# Side-chain swaps in a nanobody against Stage V sporulation protein S

The target was bacterial Stage V sporulation protein S.

Target sequence: MELIKVSGNSRTSAVAGAIAGVIREHGEASVQAIGAQAVNQAVKALALAQRYLKRDNLEIYMRAEFVDIEIEDKVRTAIRFLVDSRSVEGLADDEDAIA

Starting nanobody, numbered sequentially rather than by an antibody scheme: EVQLVESGGGLVQPGGSLRLSCAASGFTFTRSIIIHWVRRAPGKGEELVARLNGYLGSTYYADSVKGRFTISADISKNTAYLQMNSLRVEDTAVYYCAREQKVYDFGGPTSTEFHWGQGTLVTVSS

The two are predicted to dock like this:
Amino acid sequence: MELIKVSGNSRTSAVAGAIAGVIREHGEASVQAIGAQAVNQAVKALALAQRYLKRDNLEIYMRAEFVDIEIEDKVRTAIRFLVDSRSVEGLADDEDAIA
Amino acid sequence: EVQLVESGGGLVQPGGSLRLSCAASGFTFTRSIIIHWVRRAPGKGEELVARLNGYLGSTYYADSVKGRFTISADISKNTAYLQMNSLRVEDTAVYYCAREQKVYDFGGPTSTEFHWGQGTLVTVSS
């Protein structure tokens, strides 16, 4: 499963584009964020990625988990979203689908 | 801790068969798993033997093993396999499995990470 690391200053649309790209190529993705701002950007990006992926008749769903990460000899707690997808016929015709 | 453990190596006669296993712990195989089998023969560098892309269902085999070796994975068992048939003396090596993961650091470069097993010895001898 490929990993997308999100920062608090990441642009929502750019992160959403990366999520959509990984889902198109691999069917699933891991999205990781440390801290409240990065988690906020990750969640917004996931919501926007769903709108992009409707054009491909793909619906995404995810679960969140805590992950401890060592950075410079210190342990930081991250949120990791495990993102999966499924094919759903007719999503490309949904009014919310965008490019 | 992400770990891979190879098993199933041993001594086998030319023309024989072995099945190598690569069991994962600290992570779960998913339908997008990417697994490599790499071997290192005495006095030689590393050779990529086989690669599986679980999502695409695509495989790669080195010319030296095509038609004789088969890579597979069982997601429910968190285990990858290398079926080795029609073994030859030149197949003698330590065999390693590796998990490939691309990491997209947003705002930075994409990198590829490999998590390696410890290896299992295969000896093909009369």

All structures and binding effects reported here were computed, not measured.

## Step 1: Y to F at position 104

When Y to F was introduced in CDR3, predicted binding was greatly impaired. Binder Y104 had packed against target E2, I4 and V22, hydrogen-bonded to E2, and paired its backbone with target L3 and K5. The variant could not be placed reliably. Phenylalanine lacks only the hydroxyl, suggesting that the bond to E2 mattered.

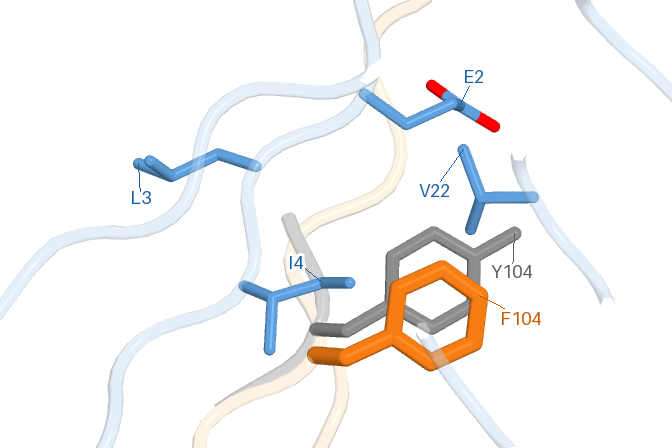
Y to F at position 104, with the old side chain gray, the new one orange, and target E2, L3, I4 and V22 blue. In every panel, a dashed line is a polar contact in that particular model; the text goes by what most predictions agree on, which may be fewer bonds.

## Step 2: L to R at position 56

Computed against the reference, still the starting design, L to R was positive for binding. The CDR2 leucine had made no consistent contact, whereas arginine formed a salt bridge with target E25. This added charge pair probably explained the gain, and the variant became the reference.

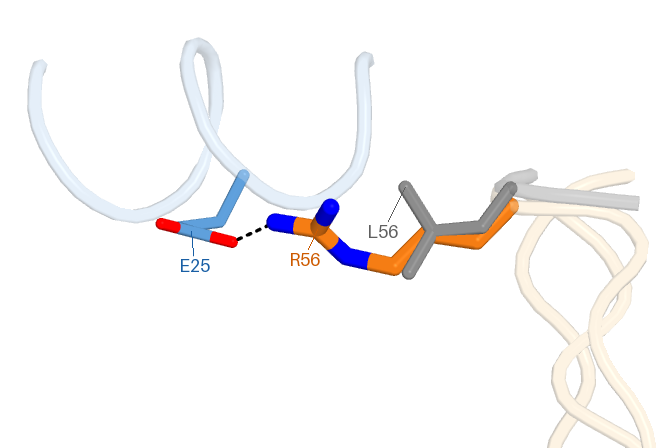
L to R at position 56, with target E25.

## Step 3: T to F at position 30, R to N at position 31

This double CDR1 variant was predicted to bind far more weakly than the reference. Binder T30 had touched target M1 and hydrogen-bonded to E28, while binder R31 had bonded to the target's G27 backbone and formed salt bridges with E28 and D84. No dependable binding mode remained. Losing the hydroxyl, the charge or both could have been responsible.

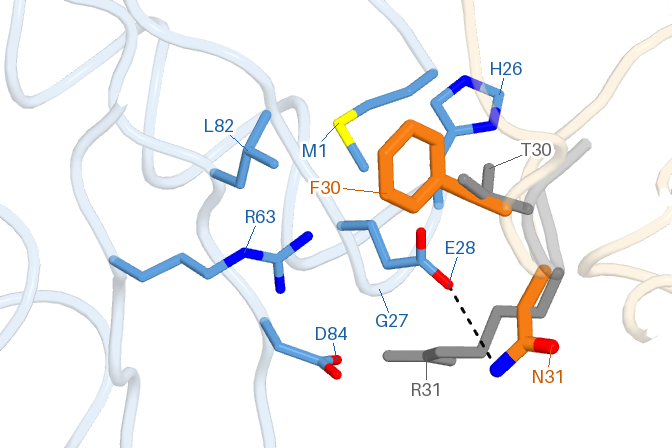
T to F at position 30 and R to N at position 31, with target M1, G27, E28 and D84.

## Step 4: T to Y at position 30, R to V at position 99

With both swaps introduced, the predicted verdict was impairment. Binder Y30 still lay against target M1 and E28 but lost the hydrogen bond to E28, and V99 gave up a marginal contact with target M1. Binder S32 also lost a bond to the target's M1 backbone. New contacts from binder R31 and I34 apparently did not compensate.

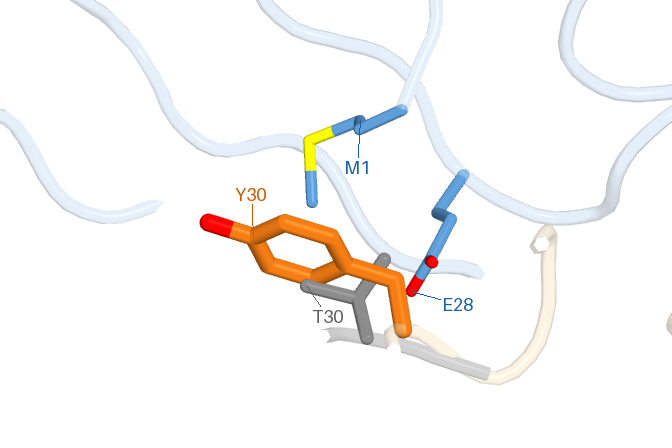
T to Y at position 30, with target M1 and E28.

## Step 5: T to Q at position 30

The computed effect of T to Q was strongly negative for binding, and no reliable complex emerged. Glutamine can donate hydrogen bonds, but its longer side chain probably could not reproduce threonine's close fit to target E28.

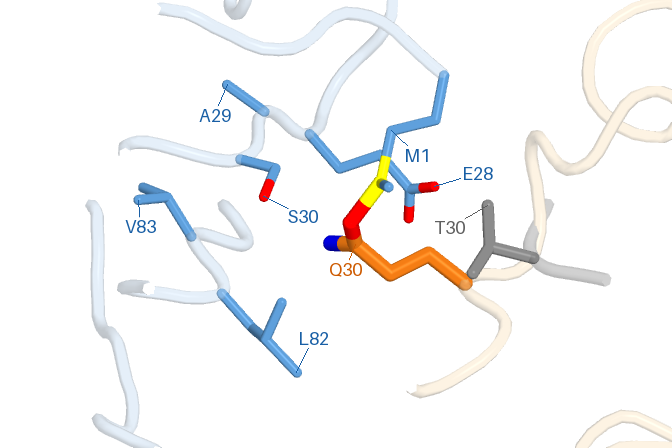
T to Q at position 30, with target M1, E28 and neighbouring residues.

## Step 6: T to L at position 30

The T to L variant was modelled as a far weaker binder than the reference. Its placement was uncertain, so new contacts could not be assigned. Leucine has no polar group to offer target E28, again suggesting a role for the threonine hydroxyl.

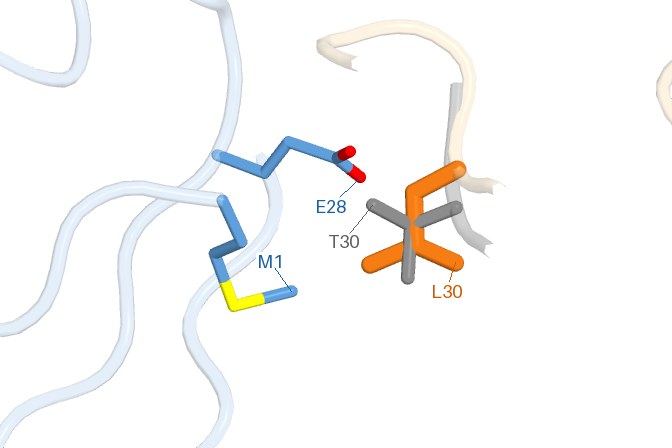
T to L at position 30, with target M1 and E28.

## Step 7: Y to R at position 55

Introducing Y to R severely impaired predicted binding. The CDR2 tyrosine had rested on target E25, H26 and G27, and the variant found no convincing position. Despite the nearby acid, positive charge seemed a poor substitute for a flat aromatic ring.

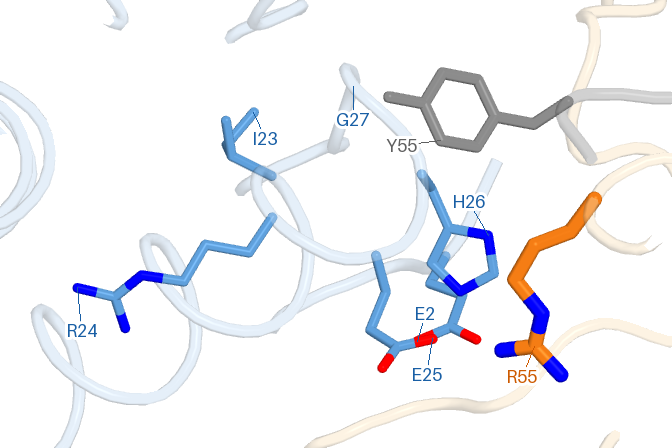
Y to R at position 55, with target E2 and I23 through G27.

## Step 8: I to V at position 34, N to S at position 53

Computed against the reference, this pair was positive for binding and was carried forward. Both original residues had grazed target H26, and afterwards only binder S53 did. Binder R56 gained a hydrogen bond to the target's R24 backbone, while binder S32 lost one to target M1. Smaller side chains may have let CDR2 settle better, but neither swap was tested alone.

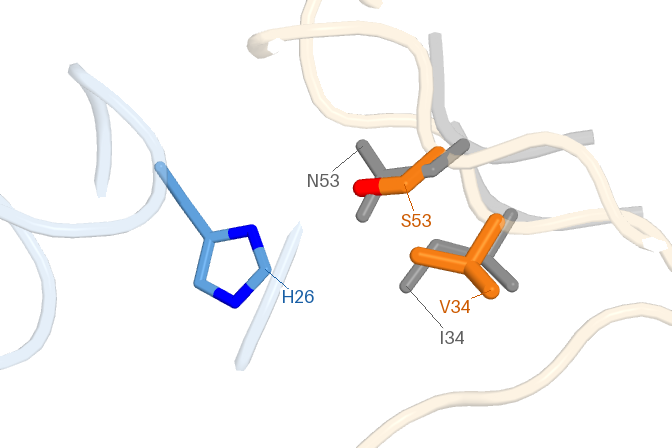
I to V at position 34 and N to S at position 53, with target H26.

## Step 9: T to L at position 30, K to Y at position 102

This variant was predicted to be a much weaker binder than the reference, and it lacked a trustworthy placement. Binder K102 had packed against target E2 and paired its backbone with target L3. Leucine at position 30 had already been damaging alone, so the tyrosine's effect could not be judged.

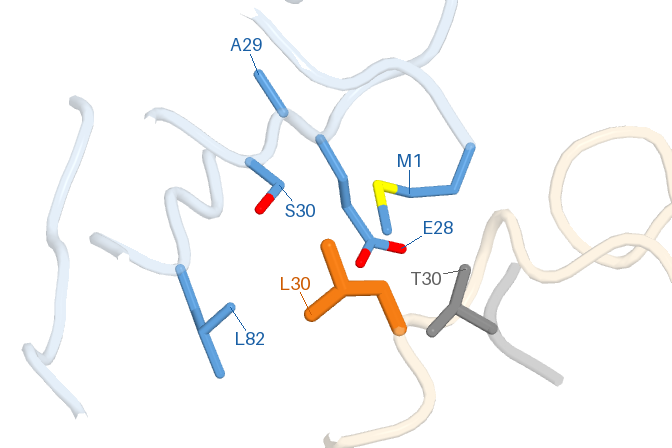
T to L at position 30, with target M1, E28, A29, S30 and L82.

## Step 10: Q to H at position 101

When Q to H was introduced, predicted binding declined. Histidine preserved the hydrogen bond to the target's M1 backbone, although binder T30 no longer packed against target E28. These contacts did not clearly explain the decline.

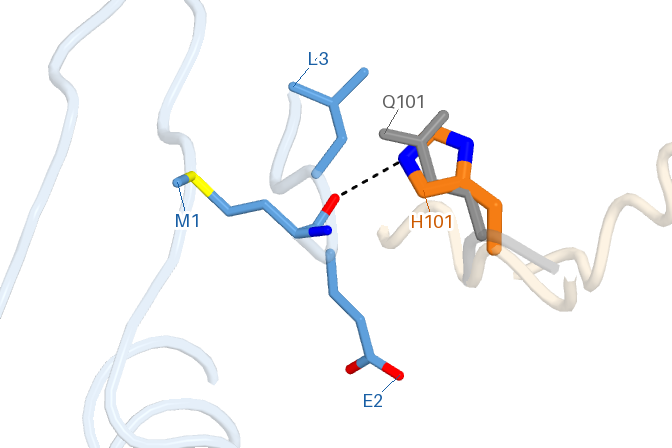
Q to H at position 101, with target M1, E2 and L3.

## Step 11: R to H at position 31, S to A at position 32

The computed outcome of this pair was strongly negative, with no reliable binding mode. Histidine, being mostly neutral, was unlikely to maintain the salt bridges to target E28 and D84. Alanine removed the hydroxyl with which binder S32 had bonded to target E28. Either loss could have contributed.

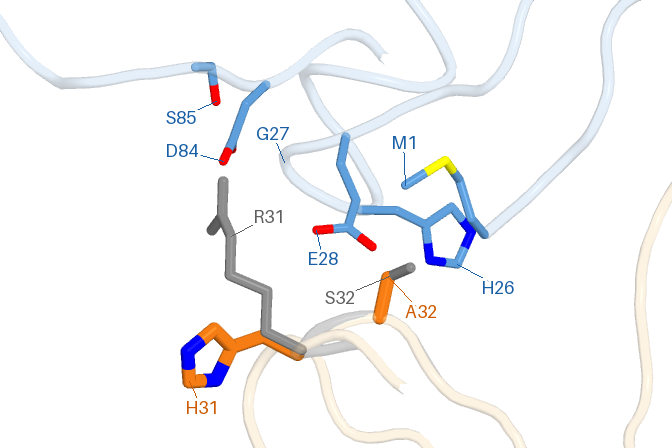
R to H at position 31 and S to A at position 32, with target H26, G27, E28 and D84.

## Step 12: R to K at position 31

The R to K variant was predicted to bind more strongly and became the reference. Lysine kept the salt bridge with target D84 and the bond to the G27 backbone, but packed against target E28 instead of pairing with its charge. Binder S32 regained its bond to target M1, while binder T30 lost packing on target E28. The shorter cation may have fitted this patch better.

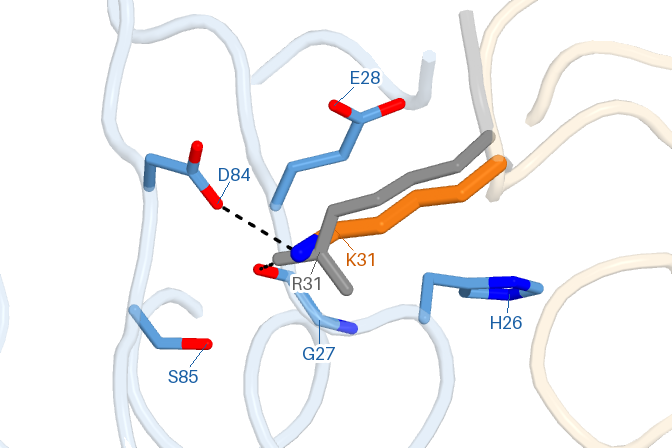
R to K at position 31, with target H26, G27, E28, D84 and S85.

## Step 13: G to A at position 54

With G to A introduced, the predicted verdict was improvement, and the swap joined the reference. Neither residue consistently touched the target, so contacts did not explain the gain. Alanine restricts backbone freedom and might have steadied CDR2.

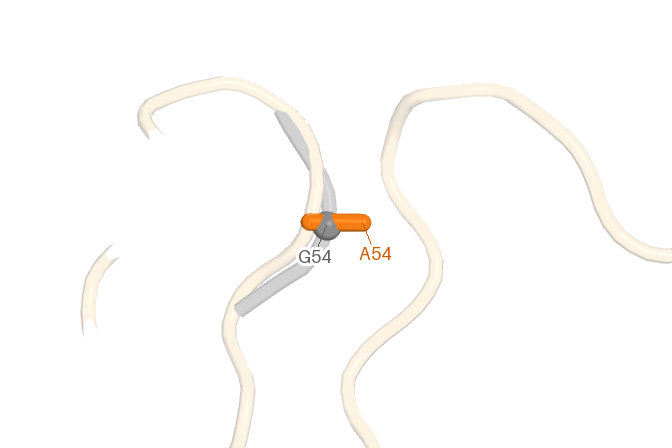
G to A at position 54, with no target residue close enough to draw.

## Step 14: I to L at position 33

Computed against the reference, I to L was essentially flat for binding and was not retained. Neither of these similar hydrophobic side chains made lasting contact with the target.

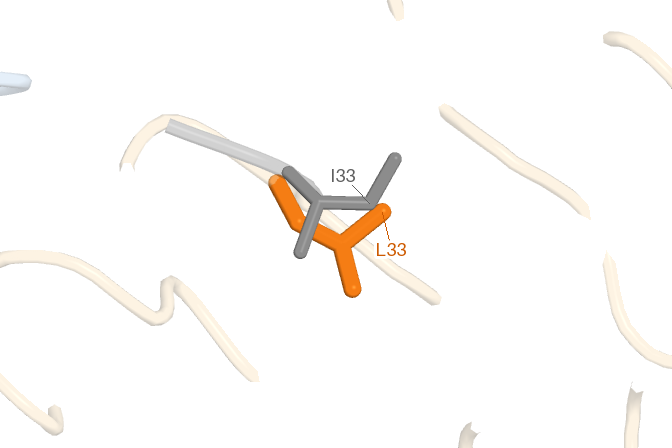
I to L at position 33, with no target residue near enough to show.

## Step 15: Y to N at position 55

The Y to N variant was modelled as a far weaker binder. Asparagine hydrogen-bonded to the backbone and side chain of target H26 but gave up the packing across E25 to G27. Binder K31 also lost its bond to target G27. The new polar contacts apparently could not replace the ring's broad surface.

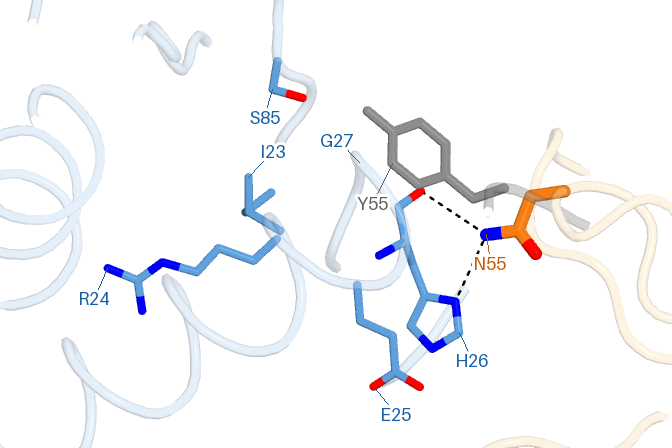
Y to N at position 55, with target I23 through G27 and S85.

## Step 16: Y to R at position 55, R to S at position 56

Introducing these swaps together sharply impaired predicted binding. Binder R55 bonded to the backbone of target E25 and H26 and lay against H26 and G27. Binder S56, however, lost the contacts with target R24 and E25, and binder K31 lost its bond to target G27. Steps 2 and 7 suggested that both swaps carried a cost.

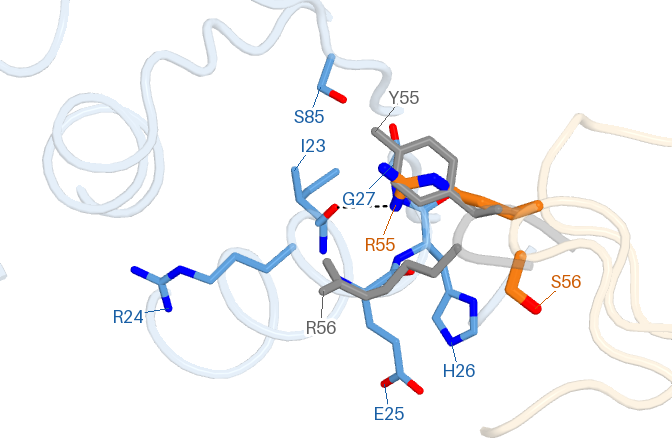
Y to R at position 55 and R to S at position 56, with target I23 through G27 and S85.

## Step 17: K to H at position 102

The computed effect of K to H was negative for binding. Packing against target E2 and backbone pairing with L3 both persisted, leaving no contact change to explain it. Reduced positive charge near target E2 was one possible cause.

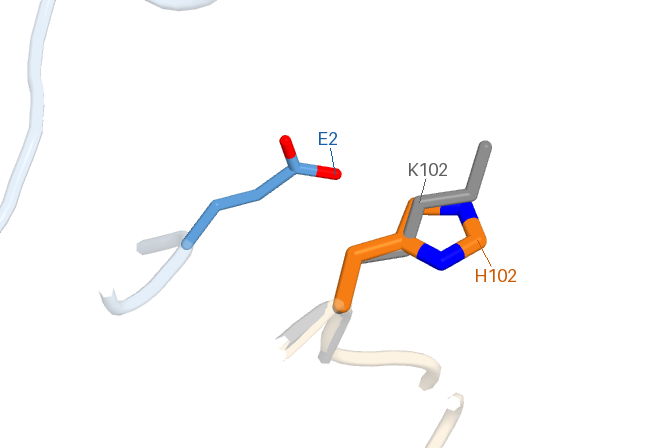
K to H at position 102, with target E2.

## Step 18: K to R at positions 31 and 102

The double arginine variant was predicted to bind more weakly than the reference. Binder R31 kept its links to target G27 and D84 and added bonds to S85, but lost packing against E28. Binder R102 reproduced the lysine's contacts. Reversing step 12 plausibly contributed, while the effect at position 102 was not isolated.

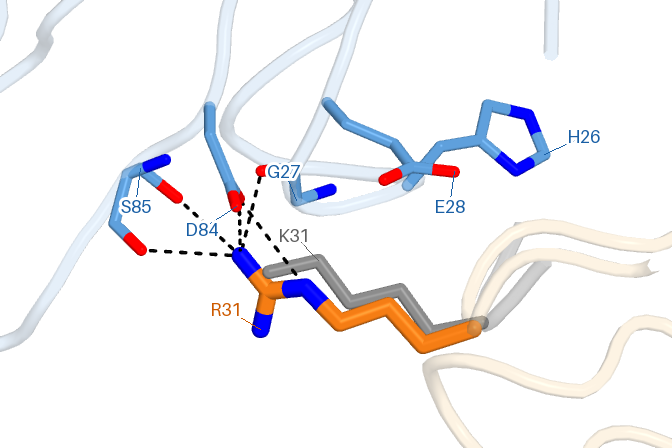
K to R at position 31, with target H26, G27, E28, D84 and S85.

## The resulting design and what the predictions favored

The best design combined L to R at position 56, I to V at position 34, N to S at position 53, R to K at position 31 and G to A at position 54. It was predicted to bind far better than the start, with a confidently modelled interface.

Final sequence: EVQLVESGGGLVQPGGSLRLSCAASGFTFTKSIVIHWVRRAPGKGEELVARLSAYRGSTYYADSVKGRFTISADISKNTAYLQMNSLRVEDTAVYYCAREQKVYDFGGPTSTEFHWGQGTLVTVSS

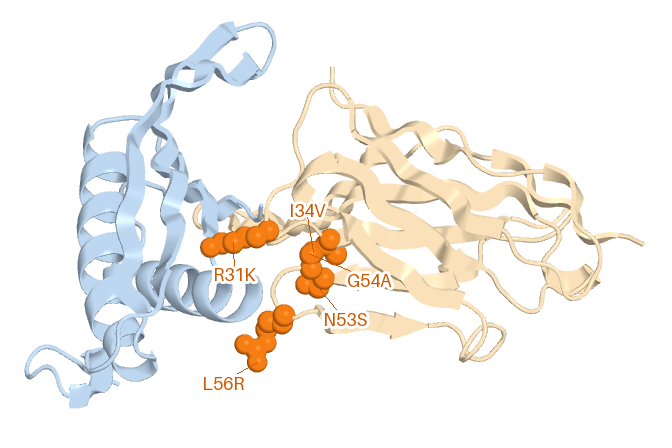
The whole final complex, with the target pale blue, the binder pale orange and side chains that differ from the start as orange spheres.

In CDR3, the predictions favored backbone pairing of binder K102, Y104 and F106 with the target strand at L3 and K5. Position 104 needed tyrosine's hydroxyl as a partner for target E2, and binder Q101 and K102 each outperformed histidine. Binder F106 covered target I4, A14, V15 and A18 but was never varied.

In CDR1, they favored small hydroxyl residues facing target E28, with firmer evidence for binder T30 than for S32. Position 31 suited a cation facing target D84, preferably lysine. In CDR2, they favored tyrosine at position 55 across target E25 to G27, arginine at position 56 beside target E25, and alanine over glycine at position 54.

The swaps to avoid were those that enlarged position 30, removed the hydroxyl at position 104 or traded the ring at position 55 for a non-aromatic polar side chain, even when new hydrogen bonds appeared in the model.